On the target, the binder covers a mixed surface: the polar end of a helix and the loop after it, two neighbouring strands rich in aromatic residues, and a stretch of a second, acidic helix. The target is an ArnR1-like winged helix-turn-helix domain-containing protein from Candidatus Thorarchaeota, and the binder is a nanobody. Everything below, structures and outcomes alike, is computed; no assay has tested any of it.

Target sequence: MDFILQPSVWGILMELKWGDRFERDLIEKIPQEGIAFDEIRDRLLELGLVYRFRGGQNSPYLCLTDKGQLLMDRLIQAQDILDSDDSI

Starting nanobody: QVKLEESGGGLVQAGRSLRLSCAASEHTFSKYALGWFRQAPGKERESVAVISRRNGLTSYADSVKGRFTISRDNAKKTLYLQMNSLKPEDTAVYYCAAQKEEATDFDSWGQGTQVTVSS

Predicted complex (target, then binder):
Amino acid sequence: MDFILQPSVWGILMELKWGDRFERDLIEKIPQEGIAFDEIRDRLLELGLVYRFRGGQNSPYLCLTDKGQLLMDRLIQAQDILDSDDSI
Amino acid sequence: QVKLEESGGGLVQAGRSLRLSCAASEHTFSKYALGWFRQAPGKERESVAVISRRNGLTSYADSVKGRFTISRDNAKKTLYLQMNSLKPEDTAVYYCAAQKEEATDFDSWGQGTQVTVSS
Repeated sequence: MDFILQPSVWGILMELKWGDRFERDLIEKIPQEGIAFDEIRDRLLELGLVYRFRGGQNSPYLCLTDKGQLLMDRLIQAQDILDSDDSI
Repeated sequence: QVKLEESGGGLVQAGRSLRLSCAASEHTFSKYALGWFRQAPGKERESVAVISRRNGLTSYADSVKGRFTISRDNAKKTLYLQMNSLKPEDTAVYYCAAQKEEATDFDSWGQGTQVTVSS
């Protein structure tokens, strides 16, 4: 769980929640310092959260698996609970 | 494994168009990433076009950009390749391919269809 909540990892997963993304575009959105994109990608592949698609020449991209989509749906629901103002 | 069946190949004059189809027999078709590959005699198989499963993100080989269009119809369980402005160098056996969630690369392949472009 600690891995998923790191800012760069969370940012990548949030981008993928809304659609498939080229790796080159995801690399541009993470901080230069911290975990390298290749390490993040390989860990997400190992966890079964993303699916790496080999594109045409030099155009790999990622998509969420069904597991990854379910995880992100649940985490966003949890965030909605934190942001809820039901005490009124 | 998903079963993949290509059709639409044949002999065509340069400058003309051809549309390849790939039919799948699986109701889980929408869960696969899909692609077209080709192999010319004496060359290695190369990626031609790929399409993502969710938002239809596409990627093309540089040699076919602007001329070929990949598309998928999940309701019909069919993948398409529209090939315009064909050139003799497009001559090859074209393969439909699929990659399932747990695979590290494309892991299901059709038998191929011959496309021959004459000058």

Residues are counted sequentially along each chain. In the starting model, the binder's second loop does most of the work. Its Arg54 and Asn55 meet the target's Asp20, Leu57 lies against Phe22 and Tyr61, and Ser59 reaches Gly56. Ala33, from the first loop, rests on the target's Phe53. The third loop contributes little beyond Glu101, which sits near the like-charged Asp66. This nanobody is the first template.

What happens with p.Ser52Thr, p.Gln99Leu and p.Ala103Glu together? In the template, Ser52 hydrogen-bonds to the target's Asp20 and touches Tyr61, Gln99 only grazes the strand at Arg52 to Arg54, and Ala103 has no steady contact.

Prediction: The modelled interface improves greatly, and all three changes enter the template. Thr52 keeps the contacts of Ser52, Leu99 now packs on the target's Tyr51 and Phe53, and Glu103 makes only slight contact with Arg52. A greasy side chain probably suits that aromatic patch better than an amide, but the three changes cannot be credited separately.

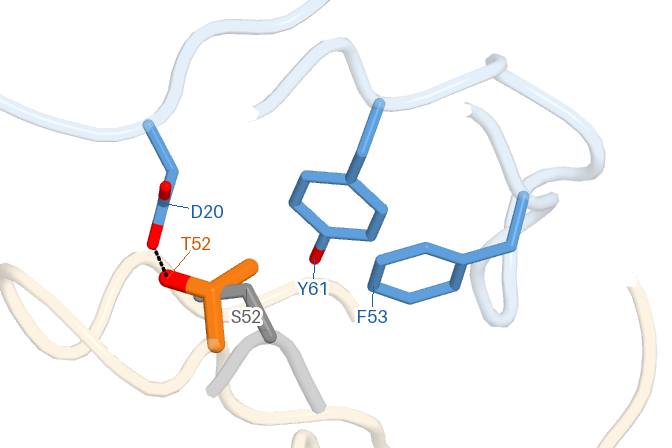
p.Ser52Thr beside the target's Asp20, Phe53 and Tyr61, with the old side chain gray, the new one orange and the target's residues blue. These views use one predicted model apiece and draw its polar contacts as dashes; the text counts only contacts that most of the models share.

Does the template gain from p.Lys31Tyr, p.Arg54Gln and p.Phe106Tyr? Lys31 lies loosely near the target's Asp66, Arg54 contacts Asp20 and hydrogen-bonds to Gln69, and Phe106 packs on Phe53.

Prediction: The modelled interface deteriorates badly, so the template stays. The model finds no reliable placement for this candidate, and its new contacts cannot be read. Losing a positive charge beside Asp20 may contribute, though three changes are tangled together.

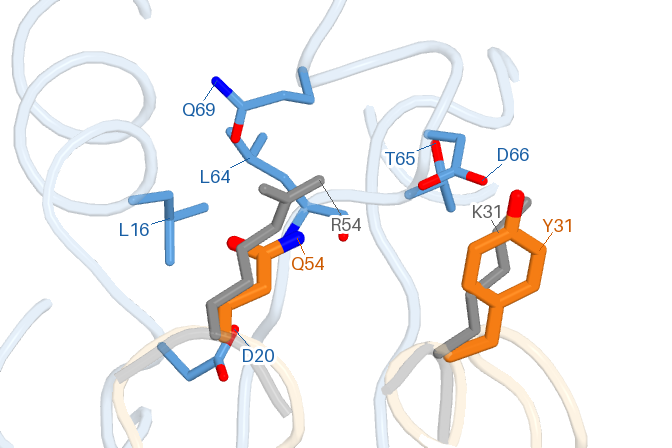
p.Arg54Gln and p.Lys31Tyr, laid onto the earlier design's pose, near the target's Leu16, Asp20, Leu64, Thr65, Asp66 and Gln69.

What does p.Glu102Gly do alone? Glu102, in the third loop, has no steady contact with the target.

Prediction: Again the modelled interface improves greatly, and Gly102 joins the template. Gly102 itself only brushes the target's Tyr51 and Thr65, while the binder's Tyr60 gains a backbone-to-backbone hydrogen bond with Gln57. These modest contacts do not explain so large a gain.

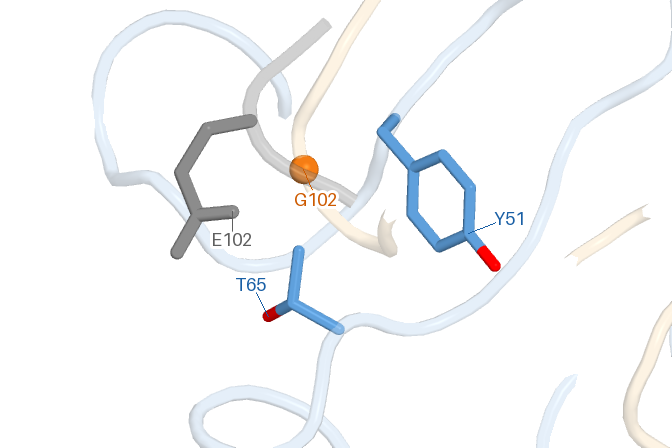
p.Glu102Gly near the target's Tyr51 and Thr65.

How does the template respond to p.Asn55Asp, a swap of nearly equal size? Asn55 packs on the target's Gly19 and Asp20, and its side chain hydrogen-bonds to the backbone of Asp20.

Prediction: A large loss: the modelled interface deteriorates, and Asn55 is kept. No dependable pose emerges. The likely reason is charge, since the change sets a second negative group beside Asp20.

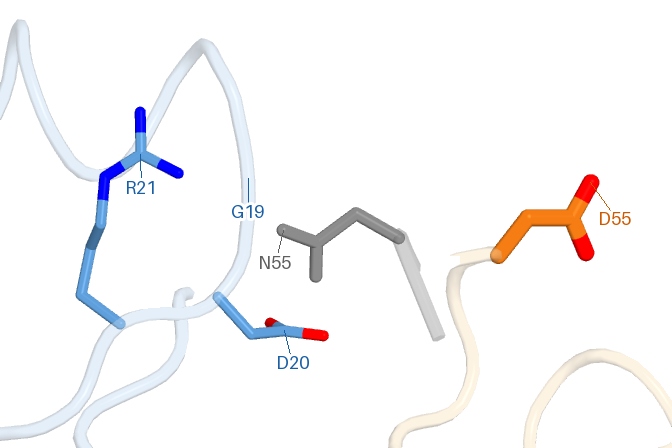
p.Asn55Asp, laid onto the earlier design's pose, near the target's Gly19, Asp20 and Arg21.

Can p.Val50Gln, p.Arg54Tyr and p.Thr58Val work as a set? Val50 packs on the target's Gly55 and Tyr61. Arg54 packs on Asp20 and hydrogen-bonds to Gln69 and to the backbone of Leu16 and Lys17. Thr58 lightly touches Phe22 and Tyr61.

Prediction: The modelled interface deteriorates sharply, leaving the template as it was. With the candidate's position uncertain, its contacts stay unknown. Tyrosine lacks arginine's positive charge, a plausible cost next to Asp20, but the set hides each change's share.

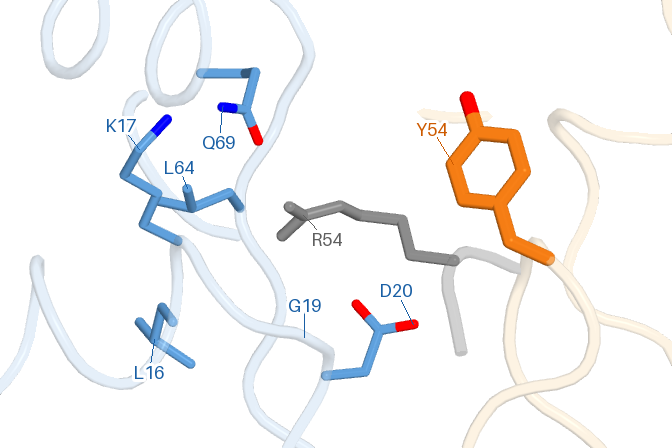
p.Arg54Tyr, laid onto the earlier design's pose, near the target's Leu16, Lys17, Gly19, Asp20, Leu64 and Gln69.

Is the acid at 103 needed? The candidate carries p.Glu103Ala, which trims a side chain that skims the target's Tyr51, Arg52 and Phe53.

Prediction: The modelled interface holds about level, and the template keeps Glu103. Ala103 skims the same three residues, though the bond between the binder's Tyr60 and the target's Gln57 disappears. A side chain with such light contact probably has little to lose.

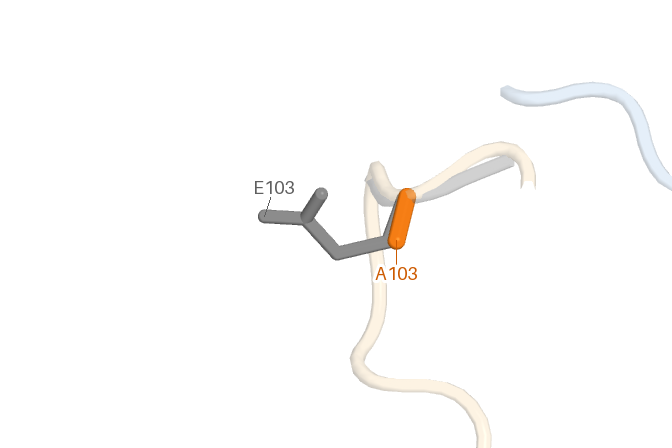
p.Glu103Ala, with no target residue close enough to be drawn.

What if the template takes p.Leu57Phe, p.Glu103Leu and p.Thr104Leu? Leu57 packs on the target's Arg21, Phe22 and Tyr61 and makes a backbone hydrogen bond to Tyr61; Glu103 and Thr104 make only light contact with the strand around Phe53.

Prediction: The modelled interface deteriorates heavily, and none of the three is adopted. The candidate cannot be placed with confidence. Phenylalanine may be too bulky for leucine's site, but this set cannot prove it.

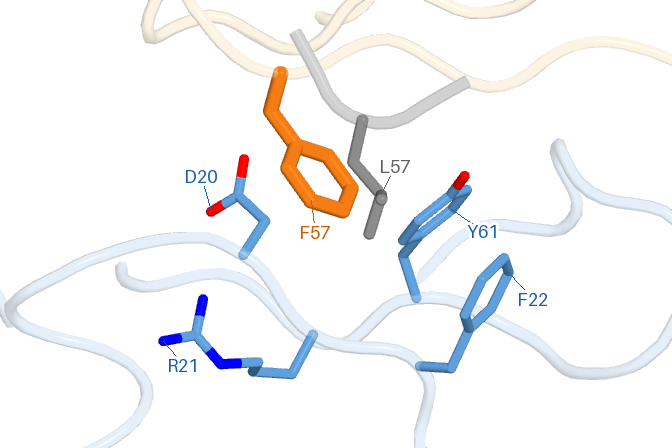
p.Leu57Phe near the target's Asp20, Arg21, Phe22 and Tyr61.

Next come p.Arg54Leu, p.Asn55His and p.Glu101Leu: can the interface absorb them? Arg54 and Asn55 hold the region around the target's Asp20 as before. Glu101 packs on Tyr51, Thr65 and Asp66 and hydrogen-bonds to the backbone of Asp66, despite the like charge nearby.

Prediction: Much worse; the modelled interface deteriorates and the template stands. There is no settled pose to inspect. Leucine offers neither charge nor hydrogen bonds in place of arginine, a probable but unisolated cost.

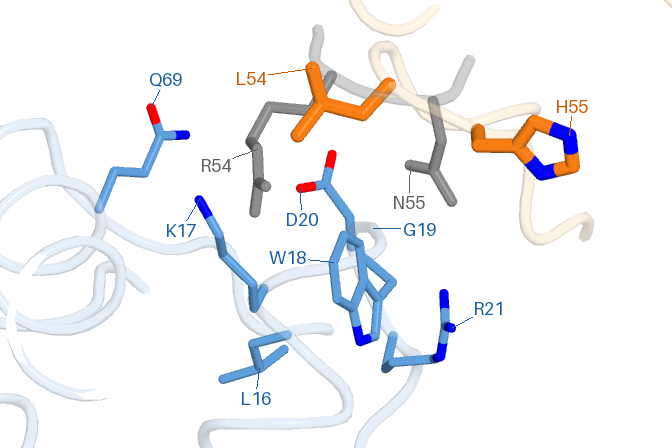
p.Arg54Leu and p.Asn55His near the target's Leu16, Lys17, Trp18, Gly19, Asp20, Arg21 and Gln69.

Do p.Arg53Asn, p.Leu57Phe and p.Leu99Ile suit the template? Arg53 forms a salt bridge with the target's Asp66, Leu57 packs around Phe22 and Tyr61, and Leu99 packs on Tyr51 and Phe53.

Prediction: The modelled interface deteriorates by a wide margin, and the template is retained. The new side chains have no trustworthy positions. Neutral asparagine cannot form the salt bridge to Asp66, which may be part of the loss.

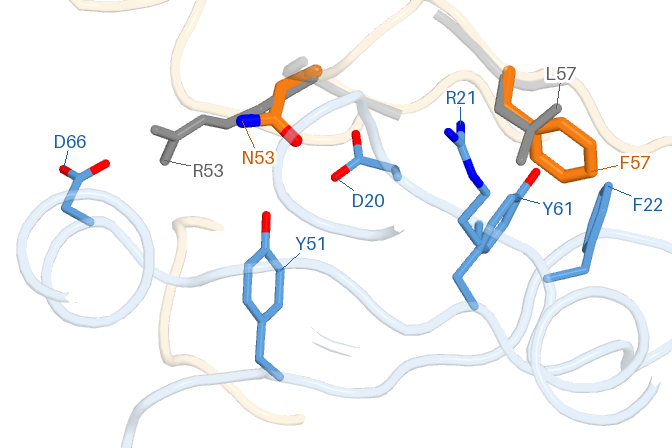
p.Leu57Phe and p.Arg53Asn, laid onto the earlier design's pose, near the target's Asp20, Arg21, Phe22, Tyr51, Tyr61 and Asp66.

Will the first loop accept p.Ala33Asp? The small Ala33 packs directly on the target's Phe53.

Prediction: The modelled interface deteriorates severely from this single change, so Ala33 remains. The model no longer settles on a pose. A charged group is probably a poor partner for the aromatic Phe53.

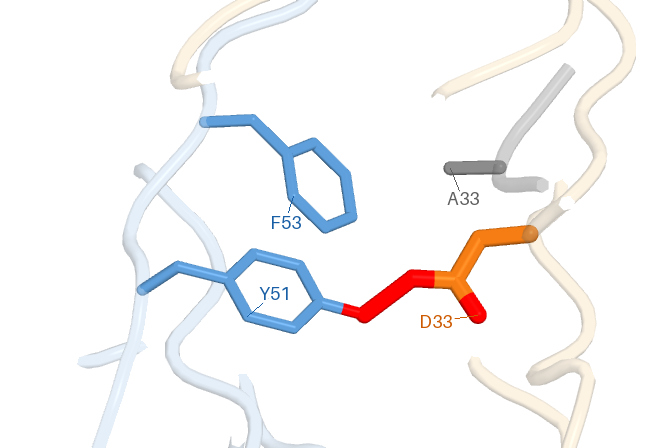
p.Ala33Asp near the target's Tyr51 and Phe53.

How does a candidate with p.Thr52Pro, p.Lys100Ile and p.Glu101Thr fare? Thr52 hydrogen-bonds to the target's Asp20 and packs on Tyr61, Lys100 grazes Tyr51, and Glu101 contacts Tyr51, Thr65 and Asp66.

Prediction: Another large decline: the modelled interface deteriorates, and the template is unchanged. Where the candidate would sit is unclear. Proline has no hydroxyl to replace threonine's bond to Asp20, one possible cause among three changes.

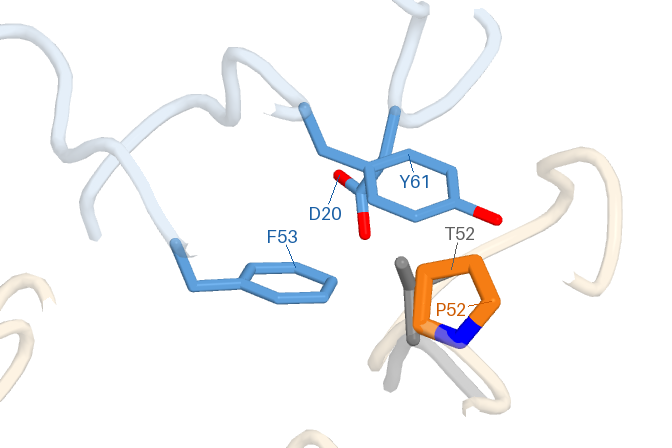
p.Thr52Pro near the target's Asp20, Phe53 and Tyr61.

Can p.Val50Thr, similar in size but more polar, replace the valine that packs on the target's Gly55 and Tyr61?

Prediction: The modelled interface deteriorates, plainly but less drastically than in the collapses above, and Val50 stays. Here the pose is readable. Thr50 keeps both packing contacts and adds a hydrogen bond to Tyr61, and the binder's Lys31 gains a salt bridge with Asp66. Ser59 loses its side-chain bond to Tyr61, and Tyr60 its bond to Gln57. This mixed tally does not clearly explain the decline.

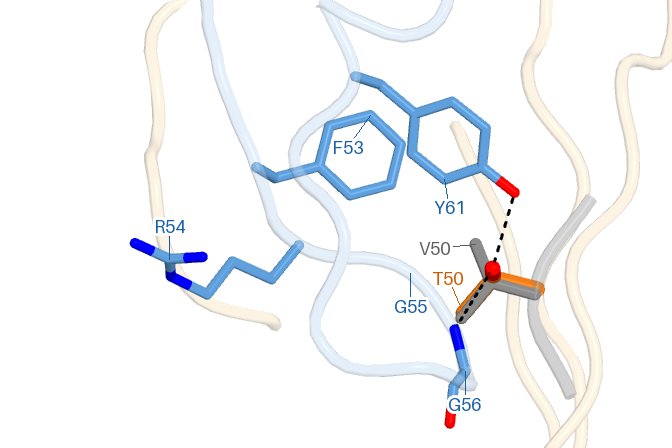
p.Val50Thr near the target's Phe53, Arg54, Gly55, Gly56 and Tyr61.

What follows from p.Arg53Met, p.Asn55Thr and p.Ser59Phe? Arg53 pairs with the target's Asp66, Asn55 binds at Asp20, and Ser59 packs on Phe22 and Gly56 while hydrogen-bonding to Tyr61 and to the backbone of Gly56.

Prediction: The modelled interface deteriorates profoundly, and the template carries on without these changes. No pose is firm enough to interpret. Methionine's lack of charge would cost the pairing with Asp66, but the other two changes could matter as much.

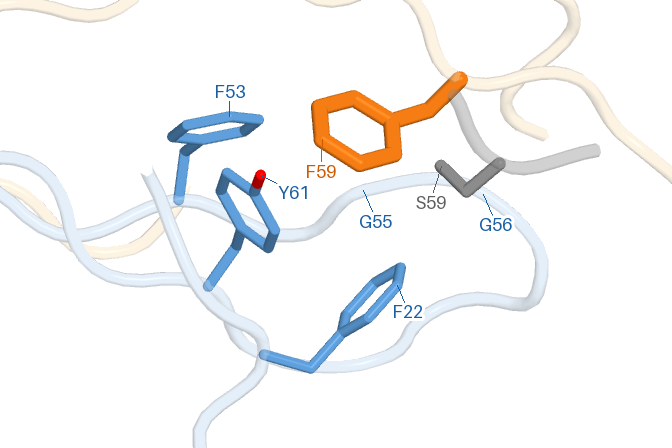
p.Ser59Phe near the target's Phe22, Phe53, Gly55, Gly56 and Tyr61.

Does p.Val50Thr behave differently beside p.Asn55Gln and p.Glu103Arg? Val50 packs on the target's Gly55 and Tyr61, Asn55 on Gly19 and Asp20, and Glu103 lightly skims the strand.

Prediction: The modelled interface deteriorates far more than with p.Val50Thr alone, and the template is kept. This time the pose is unreliable. Glutamine is longer than asparagine and may not fit at Asp20, though p.Glu103Arg could also share the blame.

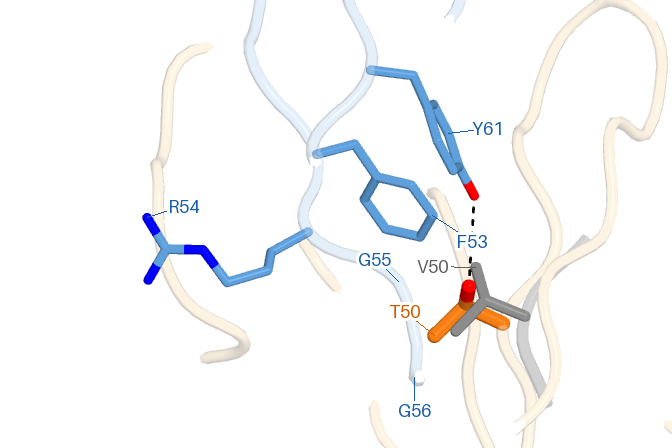
p.Val50Thr near the target's Phe53, Arg54, Gly55, Gly56 and Tyr61, in the candidate that also carries p.Asn55Gln and p.Glu103Arg.

What do p.Leu57Ile, p.Leu99Lys and p.Thr104Val bring? Leu57 and Leu99 supply greasy contacts, the first to the target's Phe22 and Tyr61, the second to Tyr51 and Phe53; Thr104 barely reaches Arg52 and Phe53.

Prediction: The modelled interface deteriorates strongly, and the template survives intact. The candidate's contacts remain unresolved. Lysine's charge probably sits poorly on the aromatic patch, but its effect is not isolated.

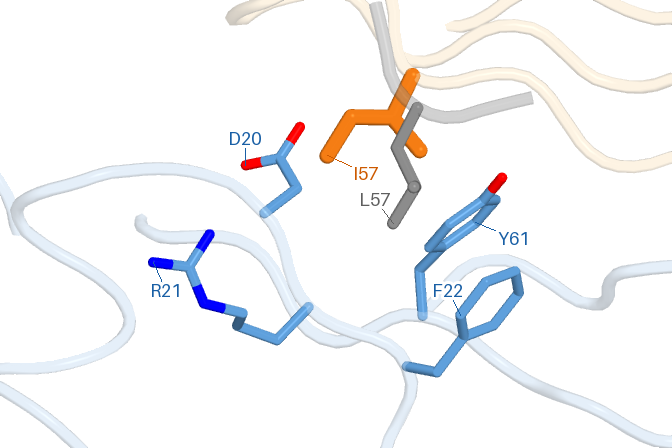
p.Leu57Ile near the target's Asp20, Arg21, Phe22 and Tyr61.

If Leu99 packs on two aromatic residues, the target's Tyr51 and Phe53, does the larger, aromatic p.Leu99Trp do so too?

Prediction: The modelled interface deteriorates greatly with this one change, and Leu99 stays. No convincing pose is found. Tryptophan is probably too large for the space that leucine fills.

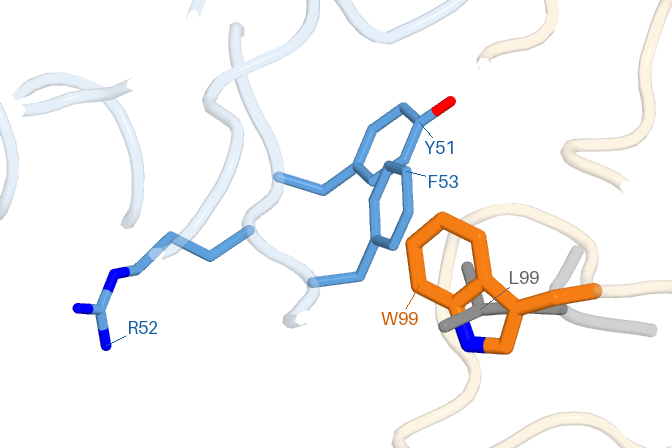
p.Leu99Trp near the target's Tyr51, Arg52 and Phe53.

How does the template take p.Arg54Ile, p.Leu57Ala and p.Glu103Asp? Arg54 contacts the target's Asp20, Gln69 and the backbone of Leu16 and Lys17, Leu57 packs on Arg21, Phe22 and Tyr61, and Glu103 has only light contact.

Prediction: The modelled interface deteriorates drastically, so the template does not change. Its binding position cannot be assigned. Isoleucine removes arginine's charge and alanine removes most of leucine's bulk; either could hurt.

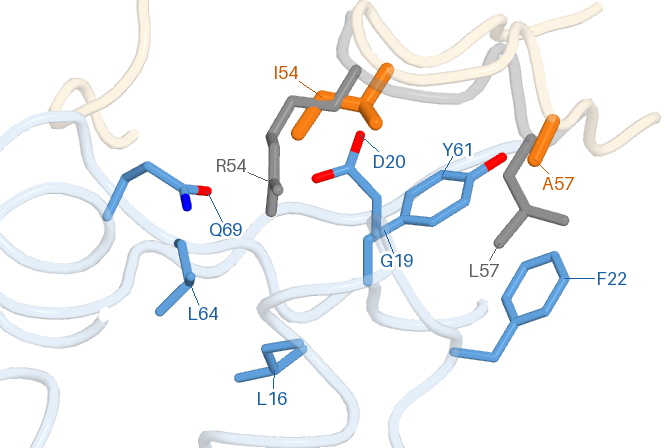
p.Arg54Ile and p.Leu57Ala, laid onto the earlier design's pose, near the target's Leu16, Gly19, Asp20, Phe22, Tyr61, Leu64 and Gln69.

The best design overall is therefore the starting nanobody with p.Ser52Thr, p.Gln99Leu, p.Ala103Glu and p.Glu102Gly.

Final nanobody: QVKLEESGGGLVQAGRSLRLSCAASEHTFSKYALGWFRQAPGKERESVAVITRRNGLTSYADSVKGRFTISRDNAKKTLYLQMNSLKPEDTAVYYCAALKEGETDFDSWGQGTQVTVSS

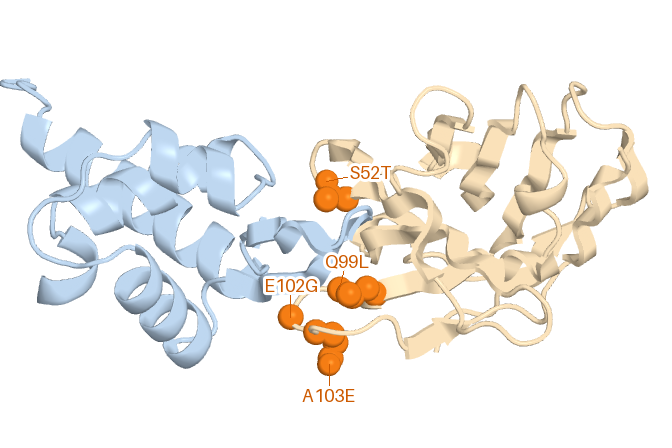
The whole final complex, with the target pale blue, the binder pale orange and the side chains that differ from the start as orange spheres.

What, then, does this target want from a binder? The predictions favor positive charge facing its acidic spots: Arg54 at Asp20 and Arg53 at Asp66. Every replacement tried at either position removes that charge and accompanies a large loss, though always alongside other changes. Asn55 looks exacting: aspartate fails there alone, and histidine, threonine and glutamine fail in company. Thr52 and Ser59 offer small, polar side chains that hydrogen-bond to Asp20 and Tyr61 respectively.

Against the aromatic patch, the predictions favor modest, uncharged side chains: Ala33 on Phe53, and Leu99 on Tyr51 and Phe53. Aspartate at 33 and tryptophan at 99 each fail alone. Val50 is preferred to threonine, and Leu57 appears well suited to Phe22 and Tyr61, although its replacements were never tested singly. Glycine is favored at 102 for reasons the contacts leave open, while position 103 tolerates glutamate or alanine equally. What to avoid, on this evidence, is added negative charge near Asp20, charge against Phe53, and excess bulk at position 99.